Side-chain swaps in a nanobody against a Nitrospira cupredoxin-like protein

The starting design is a 116-residue nanobody (VHH) that lies across strands and neighbouring loops of an EfeO-type cupredoxin-like domain-containing protein from Nitrospira. All structures and binding outcomes described here are computed predictions, not laboratory measurements.

Target sequence: MGACRLIGAVGLMIALQVAGTQAADVAQPVPPFVVPMAADGVQRATIILDSYSYTPNHVIVEAGKPVELTLTSVTTITPHNFIIKELSVEQDVSAGKTITIKFTPTQTGTFPIYCDKRLWPLPSHRNKGMEGKFEVK

Starting design: EVQLVESGGGQVETGGSLRLSCQASGSTSSIVVMAWFRQRPGKEREFVATILVETGTATYGSSVKGRFTISRDNAKSTVYLQMNSLKPEDTAVYYCYAGETDGQSWGQGTQVTVSS

Predicted structure:
Amino acid sequence: MGACRLIGAVGLMIALQVAGTQAADVAQPVPPFVVPMAADGVQRATIILDSYSYTPNHVIVEAGKPVELTLTSVTTITPHNFIIKELSVEQDVSAGKTITIKFTPTQTGTFPIYCDKRLWPLPSHRNKGMEGKFEVK
Amino acid sequence: EVQLVESGGGQVETGGSLRLSCQASGSTSSIVVMAWFRQRPGKEREFVATILVETGTATYGSSVKGRFTISRDNAKSTVYLQMNSLKPEDTAVYYCYAGETDGQSWGQGTQVTVSS
């Protein structure tokens, strides 16, 4: 619409490609996931563990209310874990397992999530990118 | 043990819609979460959407949020993926996944092809 004034004397498409294409060529950061509060007052979300990643990898919850995270590892062989050290959350998630953890964070802040698994001499899973942020507001 | 069968894939033009279905059978009471993944040509598989069986709570990948909707029926043994505003980059094999109390199951996949 506004972008459609790209209108040439002869072929109008021109566009401006705007774009040169545009912003679409730039990798976009993954937006944070704000965990919805269920009718029973519990904040529930699923986190997928796969290929040295958490998805979502930035999770936002409200302090003082129960949280239930379902951790699903979709790998075939590689074990992972889910650690938020400042909140005393440490959960192993074996390959192919789904585990639900429950806790009530009271301390506000943004805390690292990471996987500390390592097979020497390979890099740790955290060094391969398996980390995220758990934000308590 | 759970078996998953996907259906509803096919060929559609850009801007079109498709609805995928995944029917679970076997010991379906063990299912905690159901999900859709996809594998685009030459790419690693990627997360599309999940739904928690107990609560119906859904989570979406950023590339499909707002365009795709995951849902399940009252019997809770079939999960759907409604795919709207399809783009050529949505072309992939779509896999159904079930996370179970003591294991996991993958479907065999259904092809979705979005043409221009």
């Amino acid at each position: 619409m506004g972008a459609c004034r790209l209108i040439g004397a002869v072929g109008l498409m021109i566009a401006l490609q705007v774009a040169g294409t545009q912003a679409a060529d730039v990798a976009q950061p993954v937006p944070p996931f704000v965990v919805p509060m269920a009718a029973d007052g519990v904040q529930r979300a699923t986190i997928i563990l796969d290929s040295y990643s958490y998805t979502p990898n930035h999770v936002i919850v409200e302090a003082g209310k129960p949280v239930e995270l379902t951790l699903t590892s979709v790998t075939t062989i590689t074990p992972h874990n889910f650690i938020i050290k400042e909140l005393s959350v440490e959960q192993d998630v074996s390959a192919g397992k789904t585990i639900t953890i429950k806790f009530t964070p009271t301390q506000t802040g943004t805390f690292p999530i990471y996987c500390d698994k390592r097979l020497w001499p390979l890099p740790s899973h955290r060094n391969k990118g398996m980390e995220g942020k758990f934000e308590v507001k | 043990e759970v078996q998953l069968v996907e259906s509803g894939g096919g060929q559609v033009e850009t801007g079109g819609s498709l609805r995928l279905s995944c029917q679970a059978s076997g010991s379906t009471s063990s299912i905690v979460v159901m999900a859709w993944f996809r594998q685009r040509p030459g790419k690693e598989r990627e997360f599309v959407a999940t739904i928690l069986v107990e609560t119906g709570t859904a989570t979406y990948g950023s590339s499909v949020k707002g365009r795709f909707t995951i849902s399940r029926d009252n019997a809770k043994s079939t999960v759907y993926l409604q795919m709207n505003s399809l783009k050529p980059e949505d072309t992939a094999v779509y896999y159904c996944y079930a996370g179970e109390t003591d294991g996991q199951s993958w479907g065999q996949g259904t092809q979705v092809t979005v043409s221009s």

Numbering is sequential along each chain rather than by an antibody scheme, and residues belong to the binder unless assigned to the target. The framework supplies much of the starting interface. Phe37 rests on target Ile48 and Val74, and Phe47 on target Ile48 and Thr55, while Arg45 forms a salt bridge with target Asp50 and a hydrogen bond to the backbone of target Val74. In CDR1, Val32 meets target Thr98 and Val33 meets target Thr72. CDR2 sets Thr50 against target Thr46 and Ile48, Leu52 against target Thr70, Thr55 against target Arg44, and Thr59 against target Phe33. In CDR3, Tyr97 covers target Thr72 and Val74, and Gln104 lies on target Val74 and Gly96 while hydrogen bonding to the backbone of target Thr75.

Each mutant is built on and compared with the incumbent, the best design so far.

Mutant 1. Isoleucine in place of Val32, isoleucine in place of Leu52 and aspartate in place of Thr101 (CDR3) are together predicted to be helpful. Ile32 keeps the contact with target Thr98, Ile52 only grazes target Thr46 and Thr70, and position 101 has no lasting partner before or after. Thr50 also loses touch with target Ile48. These contacts do not explain the gain, and no single swap can be credited. All three pass into the new incumbent.

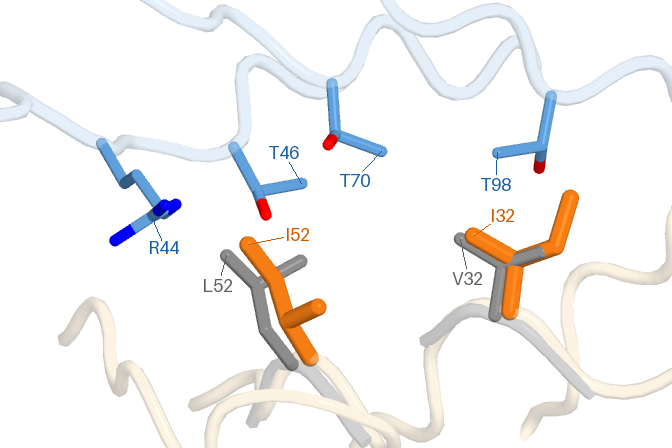
Isoleucine in place of both Leu52 and Val32, with old side chains in gray, new ones in orange, and target Arg44, Thr46, Thr70 and Thr98 in blue. These views use one predicted model apiece and draw its polar contacts as dashes; a bond that most other predictions lack is treated as absent in the text.

Mutant 2. Valine in place of Thr28, in CDR1, is predicted to be harmless, leaving the design about level with the incumbent. Neither residue steadily engages the target, which probably explains why trading a hydroxyl for a methyl matters little, although Arg45 loses its hydrogen bond to target Val74. The swap is not kept.

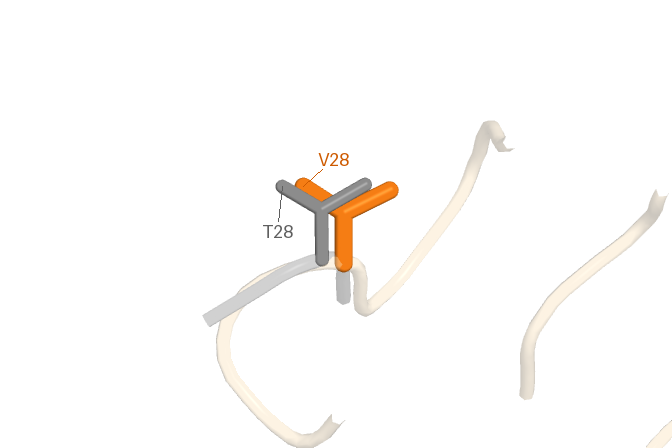
Valine in place of Thr28, with no target residue near enough to be drawn.

Mutant 3. Lysine in place of Thr57, in CDR2, is predicted to be very harmful. The threonine rests against target Arg44, whereas the mutant cannot be placed reliably on the target. A long, positively charged side chain beside an arginine plausibly brings repulsion and crowding. Thr57 stays.

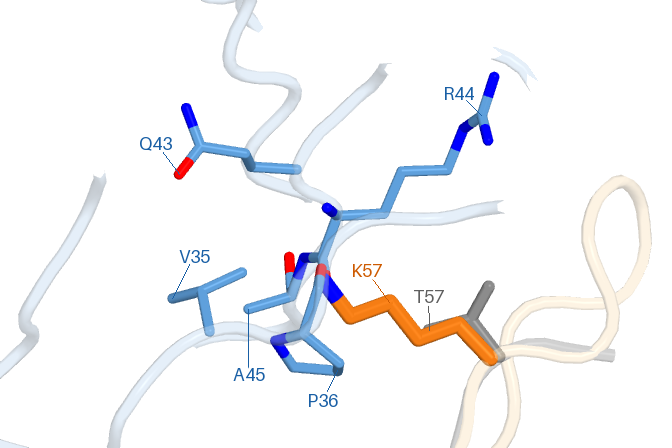
Lysine in place of Thr57, overlaid on the incumbent's pose near target Pro36, Gln43 and Arg44.

Mutant 4. Aspartate in place of Thr55 in CDR2, with glutamate in place of Gly103 and arginine in place of Gln104 in CDR3, is predicted to do great harm. In the incumbent, Thr55 meets target Arg44, Gly103 brushes target Gly96, and Gln104 fits against target Val74, Thr75 and Gly96. The mutant yields no trustworthy complex. Larger, charged residues may not fit where CDR3 approaches the target backbone, but the swaps cannot be judged separately. None is kept.

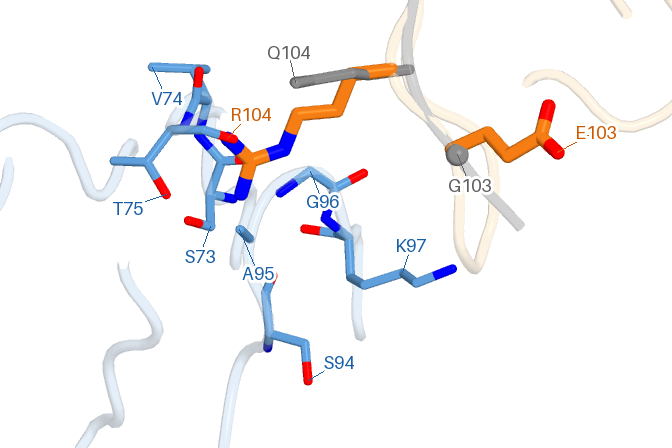
Arginine in place of Gln104 and glutamate in place of Gly103, overlaid on the incumbent's pose near target Val74, Thr75, Gly96 and Lys97.

Mutant 5. Methionine in place of Glu100, in CDR3, is predicted to be helpful. Where glutamate only skims target Thr98, Met100 forms a backbone-to-backbone hydrogen bond with it, and Gln104 gains a similar bond with target Gly96. Because these bonds join main chains, the side chain probably acts indirectly, letting the loop settle along the target strand. This mutant becomes the incumbent.

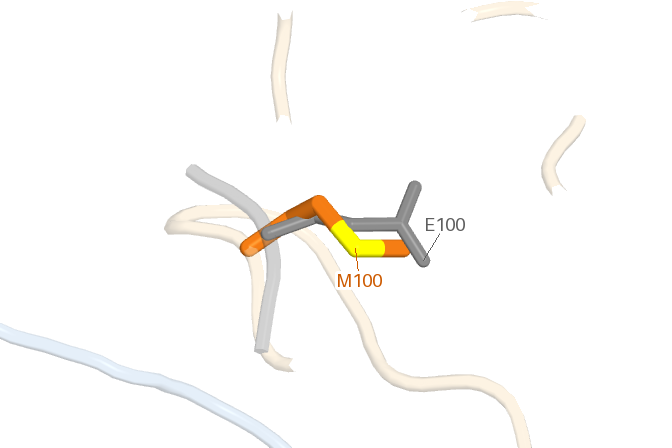
Methionine in place of Glu100, with no target residue within drawing range.

Mutant 6. Proline in place of Ala58 in CDR2 and alanine in place of Asp101 in CDR3 are predicted to be a very harmful pair. Ala58 has no steady partner, Asp101 lightly touches target Lys97 and Thr98, and the mutant finds no dependable binding position. Removing a negative charge near the lysine may contribute, though this mutant alone cannot apportion the loss. The incumbent stands.

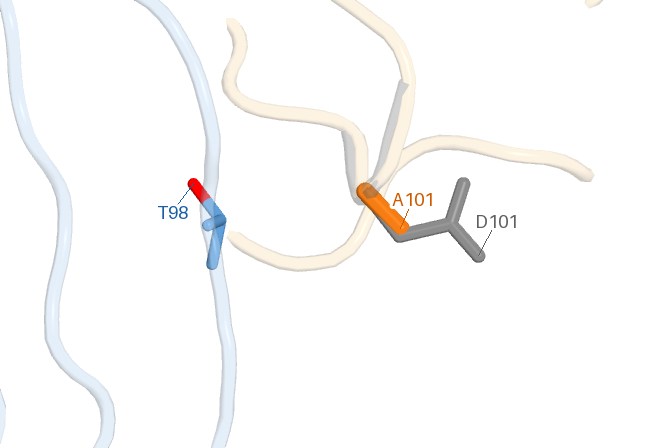
Alanine in place of Asp101, overlaid on the incumbent's pose beside target Thr98.

Mutant 7. With serine in place of Ile32 in CDR1 and tryptophan in place of Thr59 in CDR2, the predicted effect is severely harmful. The small, polar serine retains little of isoleucine's packing against target Thr98. Tryptophan keeps the contact with target Phe33 and extends to target Thr55 and Pro56, and Tyr97 gains a hydrogen bond to target Thr72. The added contacts apparently fail to make up for losing Ile32, Thr59 or both. Neither swap is retained.

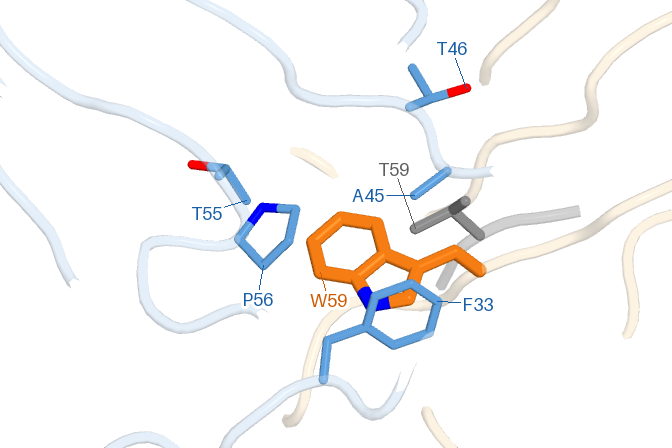
Tryptophan in place of Thr59, with target Phe33, Thr46, Thr55 and Pro56.

Mutant 8. Valine in place of Thr59, on its own, is predicted to be very harmful. Threonine lies against target Phe33, but with valine the nanobody has no well-defined placement. The two residues are almost the same shape, which suggests that the hydroxyl matters here. Thr59 remains.

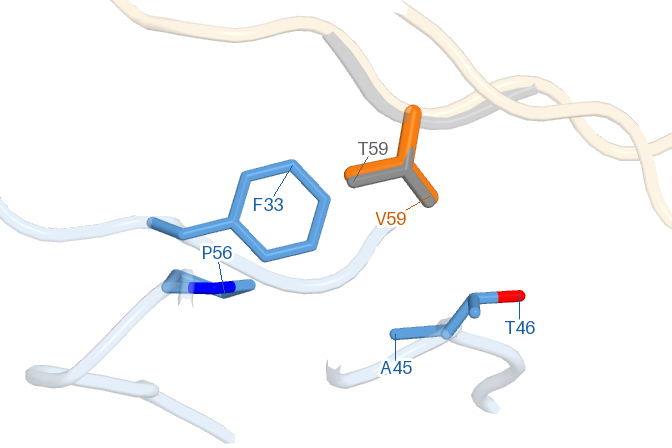
Valine in place of Thr59, overlaid on the incumbent's pose near target Phe33, Ala45, Thr46 and Pro56.

Mutant 9. Isoleucine in place of Thr57 and serine in place of Gly103 are predicted to be highly harmful together. Ile57 still meets target Arg44, and Thr59 gains contact with target Pro56. In CDR3, Ser103 grazes target Gly96 but no longer target Lys97, and Gln104 loses its main-chain bond to target Gly96. Glycine may allow a loop shape that serine disfavors, although the loss of the Thr57 hydroxyl could also matter. Both swaps are dropped.

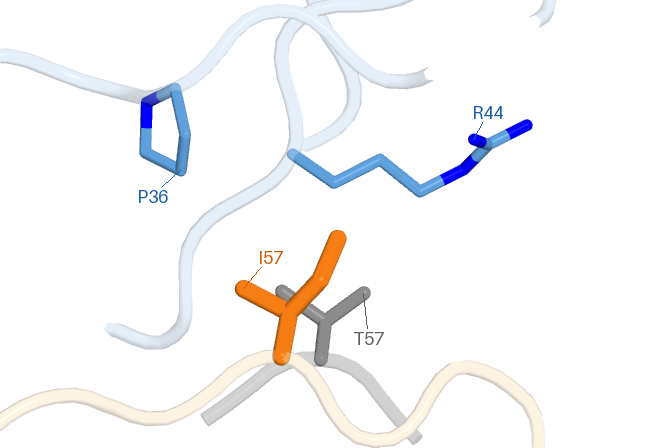
Isoleucine in place of Thr57, with target Pro36 and Arg44.

Mutant 10. Threonine in place of Tyr97, in CDR3, is predicted to do serious harm. The tyrosine spans target Thr72 and Val74, and without it no reliable complex emerges. Threonine is probably too short to cover the surface that the aromatic ring does. Tyr97 stays.

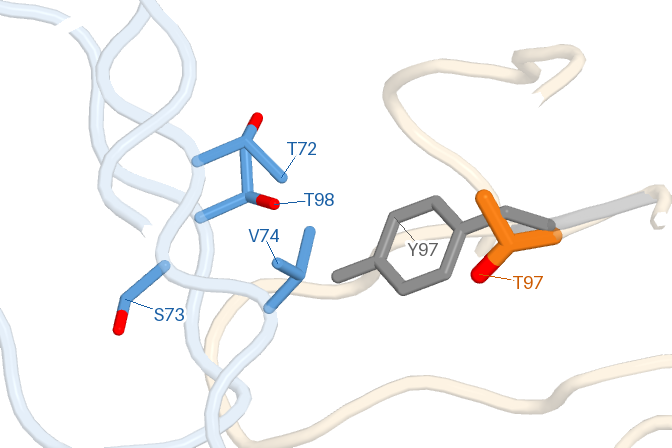
Threonine in place of Tyr97, overlaid on the incumbent's pose near target Thr72, Ser73, Val74 and Thr98.

Mutant 11. Proline in place of Ala58 and arginine in place of Met100 are predicted to be a helpful pair. Position 58 still lacks a steady partner, and Arg100 keeps the backbone bond to target Thr98, so the contacts leave the gain unexplained. Since proline is tolerated here, the loss of Asp101 becomes the likelier cause of the harm in mutant 6. Both swaps join the incumbent.

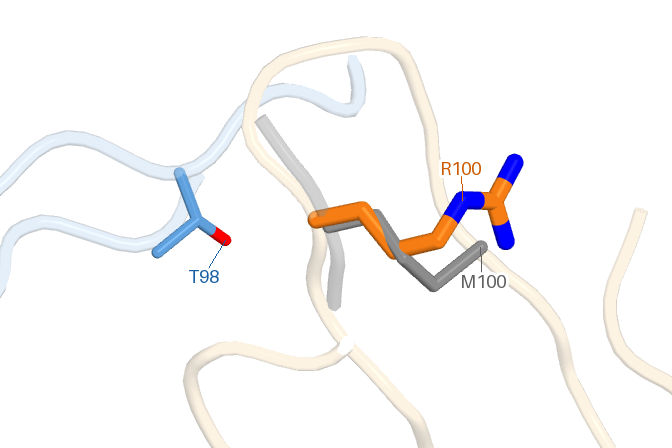
Arginine in place of Met100, beside target Thr98.

Mutant 12. Isoleucine in place of both Tyr97 and Gln104 is predicted to be very harmful. In the current incumbent, Tyr97 hydrogen bonds to target Thr72 as well as covering it and target Val74, whereas Ile97 scarcely reaches that valine. Ile104 preserves the packing and the main-chain bond to target Gly96 but, lacking an amide side chain, loses the bond to target Thr75. Framework Trp106 also parts from target Val74. This patch seems to need reach and polar groups along with hydrophobic surface. The incumbent is unchanged.

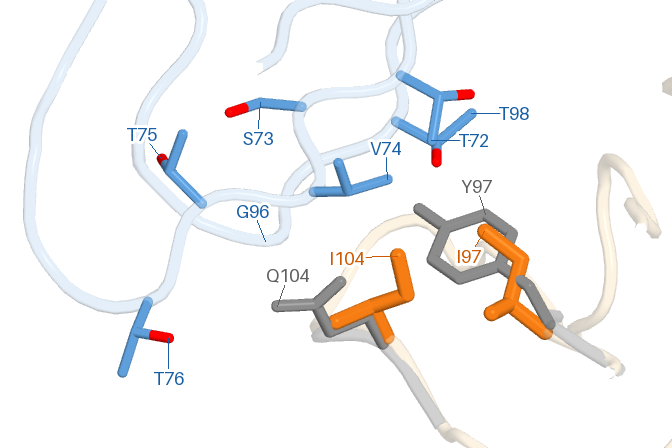
Isoleucine in place of both Gln104 and Tyr97, with target Thr72, Val74, Thr75 and Gly96.

Mutant 13. For methionine in place of Val33 in CDR1 and serine in place of Thr55 in CDR2, the prediction is one of severe harm. The original residues sit against target Thr72 and Arg44, respectively, and the mutant's position on the target is uncertain. Methionine may be too long for the valine's space, or serine may lack a useful methyl group. Neither is carried forward.

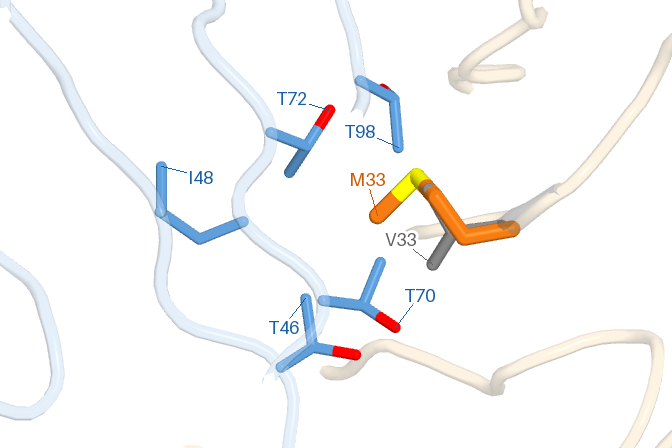
Methionine in place of Val33, overlaid on the incumbent's pose near target Thr46, Ile48, Thr70 and Thr72.

Mutant 14. Alanine in place of Gly99 and glutamine in place of Arg100, both in CDR3, are predicted to be strongly harmful. Ala99 brushes target Thr72 and Thr98 as glycine does, but the backbone bonds from position 100 to target Thr98 and from Gln104 to target Gly96 disappear, and Val33 leaves target Thr72. A new salt bridge from Asp102 to target Lys97 and contact between Thr59 and target Pro56 do not compensate. Either swap might shift the loop out of line with the target strand, and both are discarded.

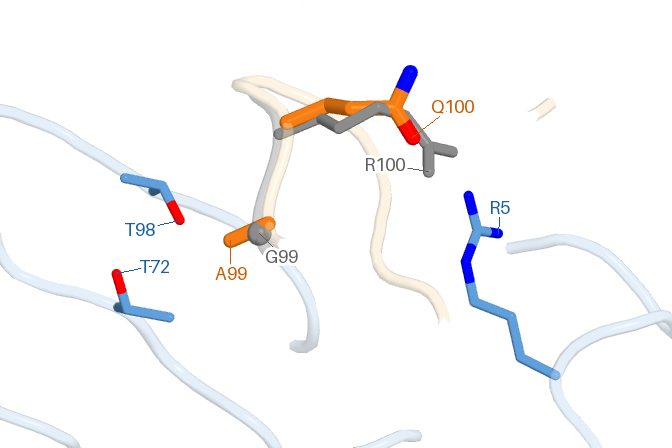
Glutamine in place of Arg100 and alanine in place of Gly99, with the incumbent overlaid on the mutant's pose near target Arg5, Thr72 and Thr98.

Mutant 15. Arginine in place of Thr59, combined with alanine in place of Asp102 in CDR3, is predicted to be very harmful. In this incumbent, Thr59 both rests on target Phe33 and hydrogen bonds to the backbone of target Thr46, while Asp102 just reaches target Lys97. No convincing arrangement is found for the mutant. The result fits the need for a small hydroxyl-bearing residue inferred from mutant 8, although Ala102 may share the blame. The incumbent stands.

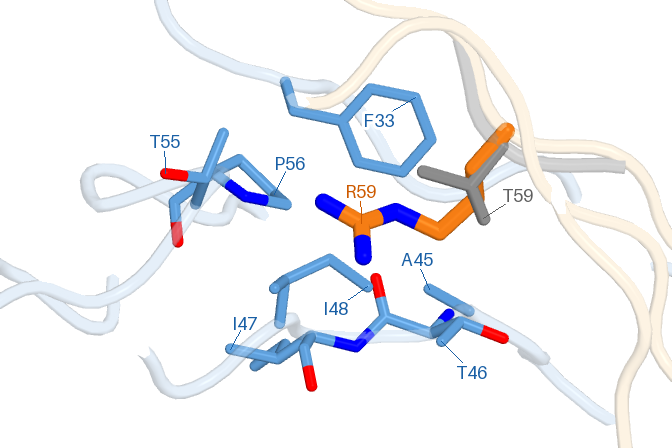
Arginine in place of Thr59, overlaid on the incumbent's pose near target Phe33, Thr46, Ile48 and Pro56.

Mutant 16. Leucine in place of Ile52, glutamate in place of Arg100 and asparagine in place of Gln104 are together predicted to be harmful. Leu52 sits more firmly than isoleucine on target Arg44 and Thr70, but Glu100 loses the backbone bond to target Thr98. The shorter Asn104 still meets target Gly96 and bonds to the backbone of target Ser73, giving up the bonds to target Thr75 and Gly96 and the contact with target Val74. The CDR3 losses probably outweigh any benefit in CDR2. None of the swaps is kept.

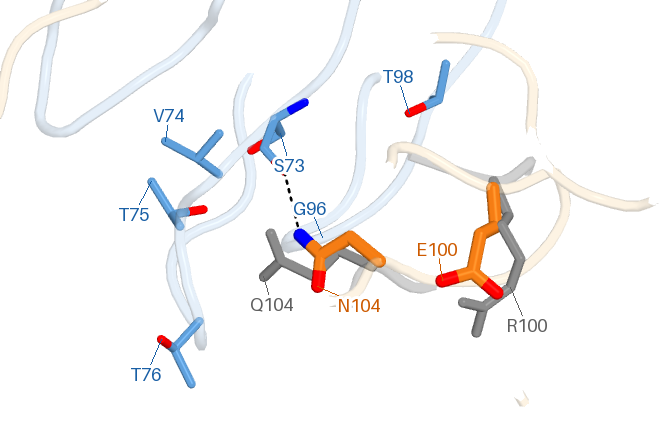
Asparagine in place of Gln104 and glutamate in place of Arg100, with target Ser73, Val74, Thr75, Gly96 and Thr98.

The best design overall is mutant 11, which differs from the start by Ile32, Ile52, Pro58, Arg100 and Asp101. It is predicted to be a far better binder than the starting design, and its interface is modelled with confidence.

Final design: EVQLVESGGGQVETGGSLRLSCQASGSTSSIIVMAWFRQRPGKEREFVATIIVETGTPTYGSSVKGRFTISRDNAKSTVYLQMNSLKPEDTAVYYCYAGRDDGQSWGQGTQVTVSS

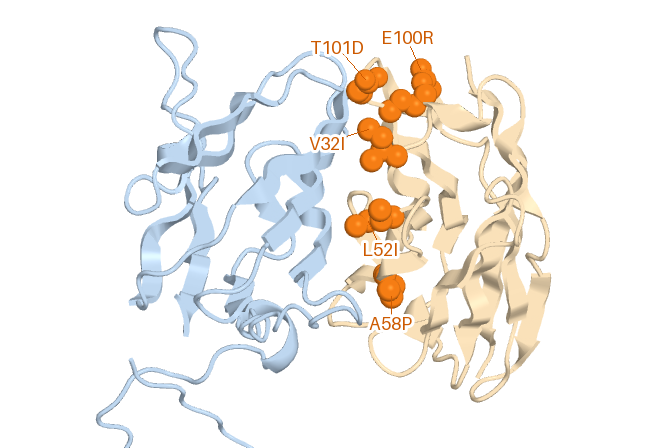
The whole final complex, with the target in pale blue, the binder in pale orange and the side chains that differ from the start as orange spheres.

Against this target, the predictions favor aromatic cover for target Ile48 and Val74, shared among Phe37, Phe47, Tyr97 and Trp106, with positively charged Arg45 opposite target Asp50. Branched hydrophobic residues at positions 32 and 33 suit target Thr98 and Thr72. In CDR2 the favored design uses compact threonines at positions 50, 55, 57 and 59 to meet target Thr46, Arg44 and Phe33, and the hydroxyl at 59 appears especially important.

In CDR3 the predictions favor a loop whose backbone pairs with target Gly96 and Thr98. That pairing is seen with methionine or arginine at position 100 and glycines at 99 and 103. Tyr97 and Gln104 each combine packing with hydrogen bonding, and aspartate at 101 is probably worth keeping.

The clearest things to avoid, from single swaps, are lysine at 57, valine at 59, threonine at 97 and glutamate at 100. Combined swaps also argue, less directly, against bulk at 33 or 59, serine at 32, and replacing Gly99, Gly103 or Gln104. Added contacts bring no net predicted benefit in the mutants that also disturb these positions.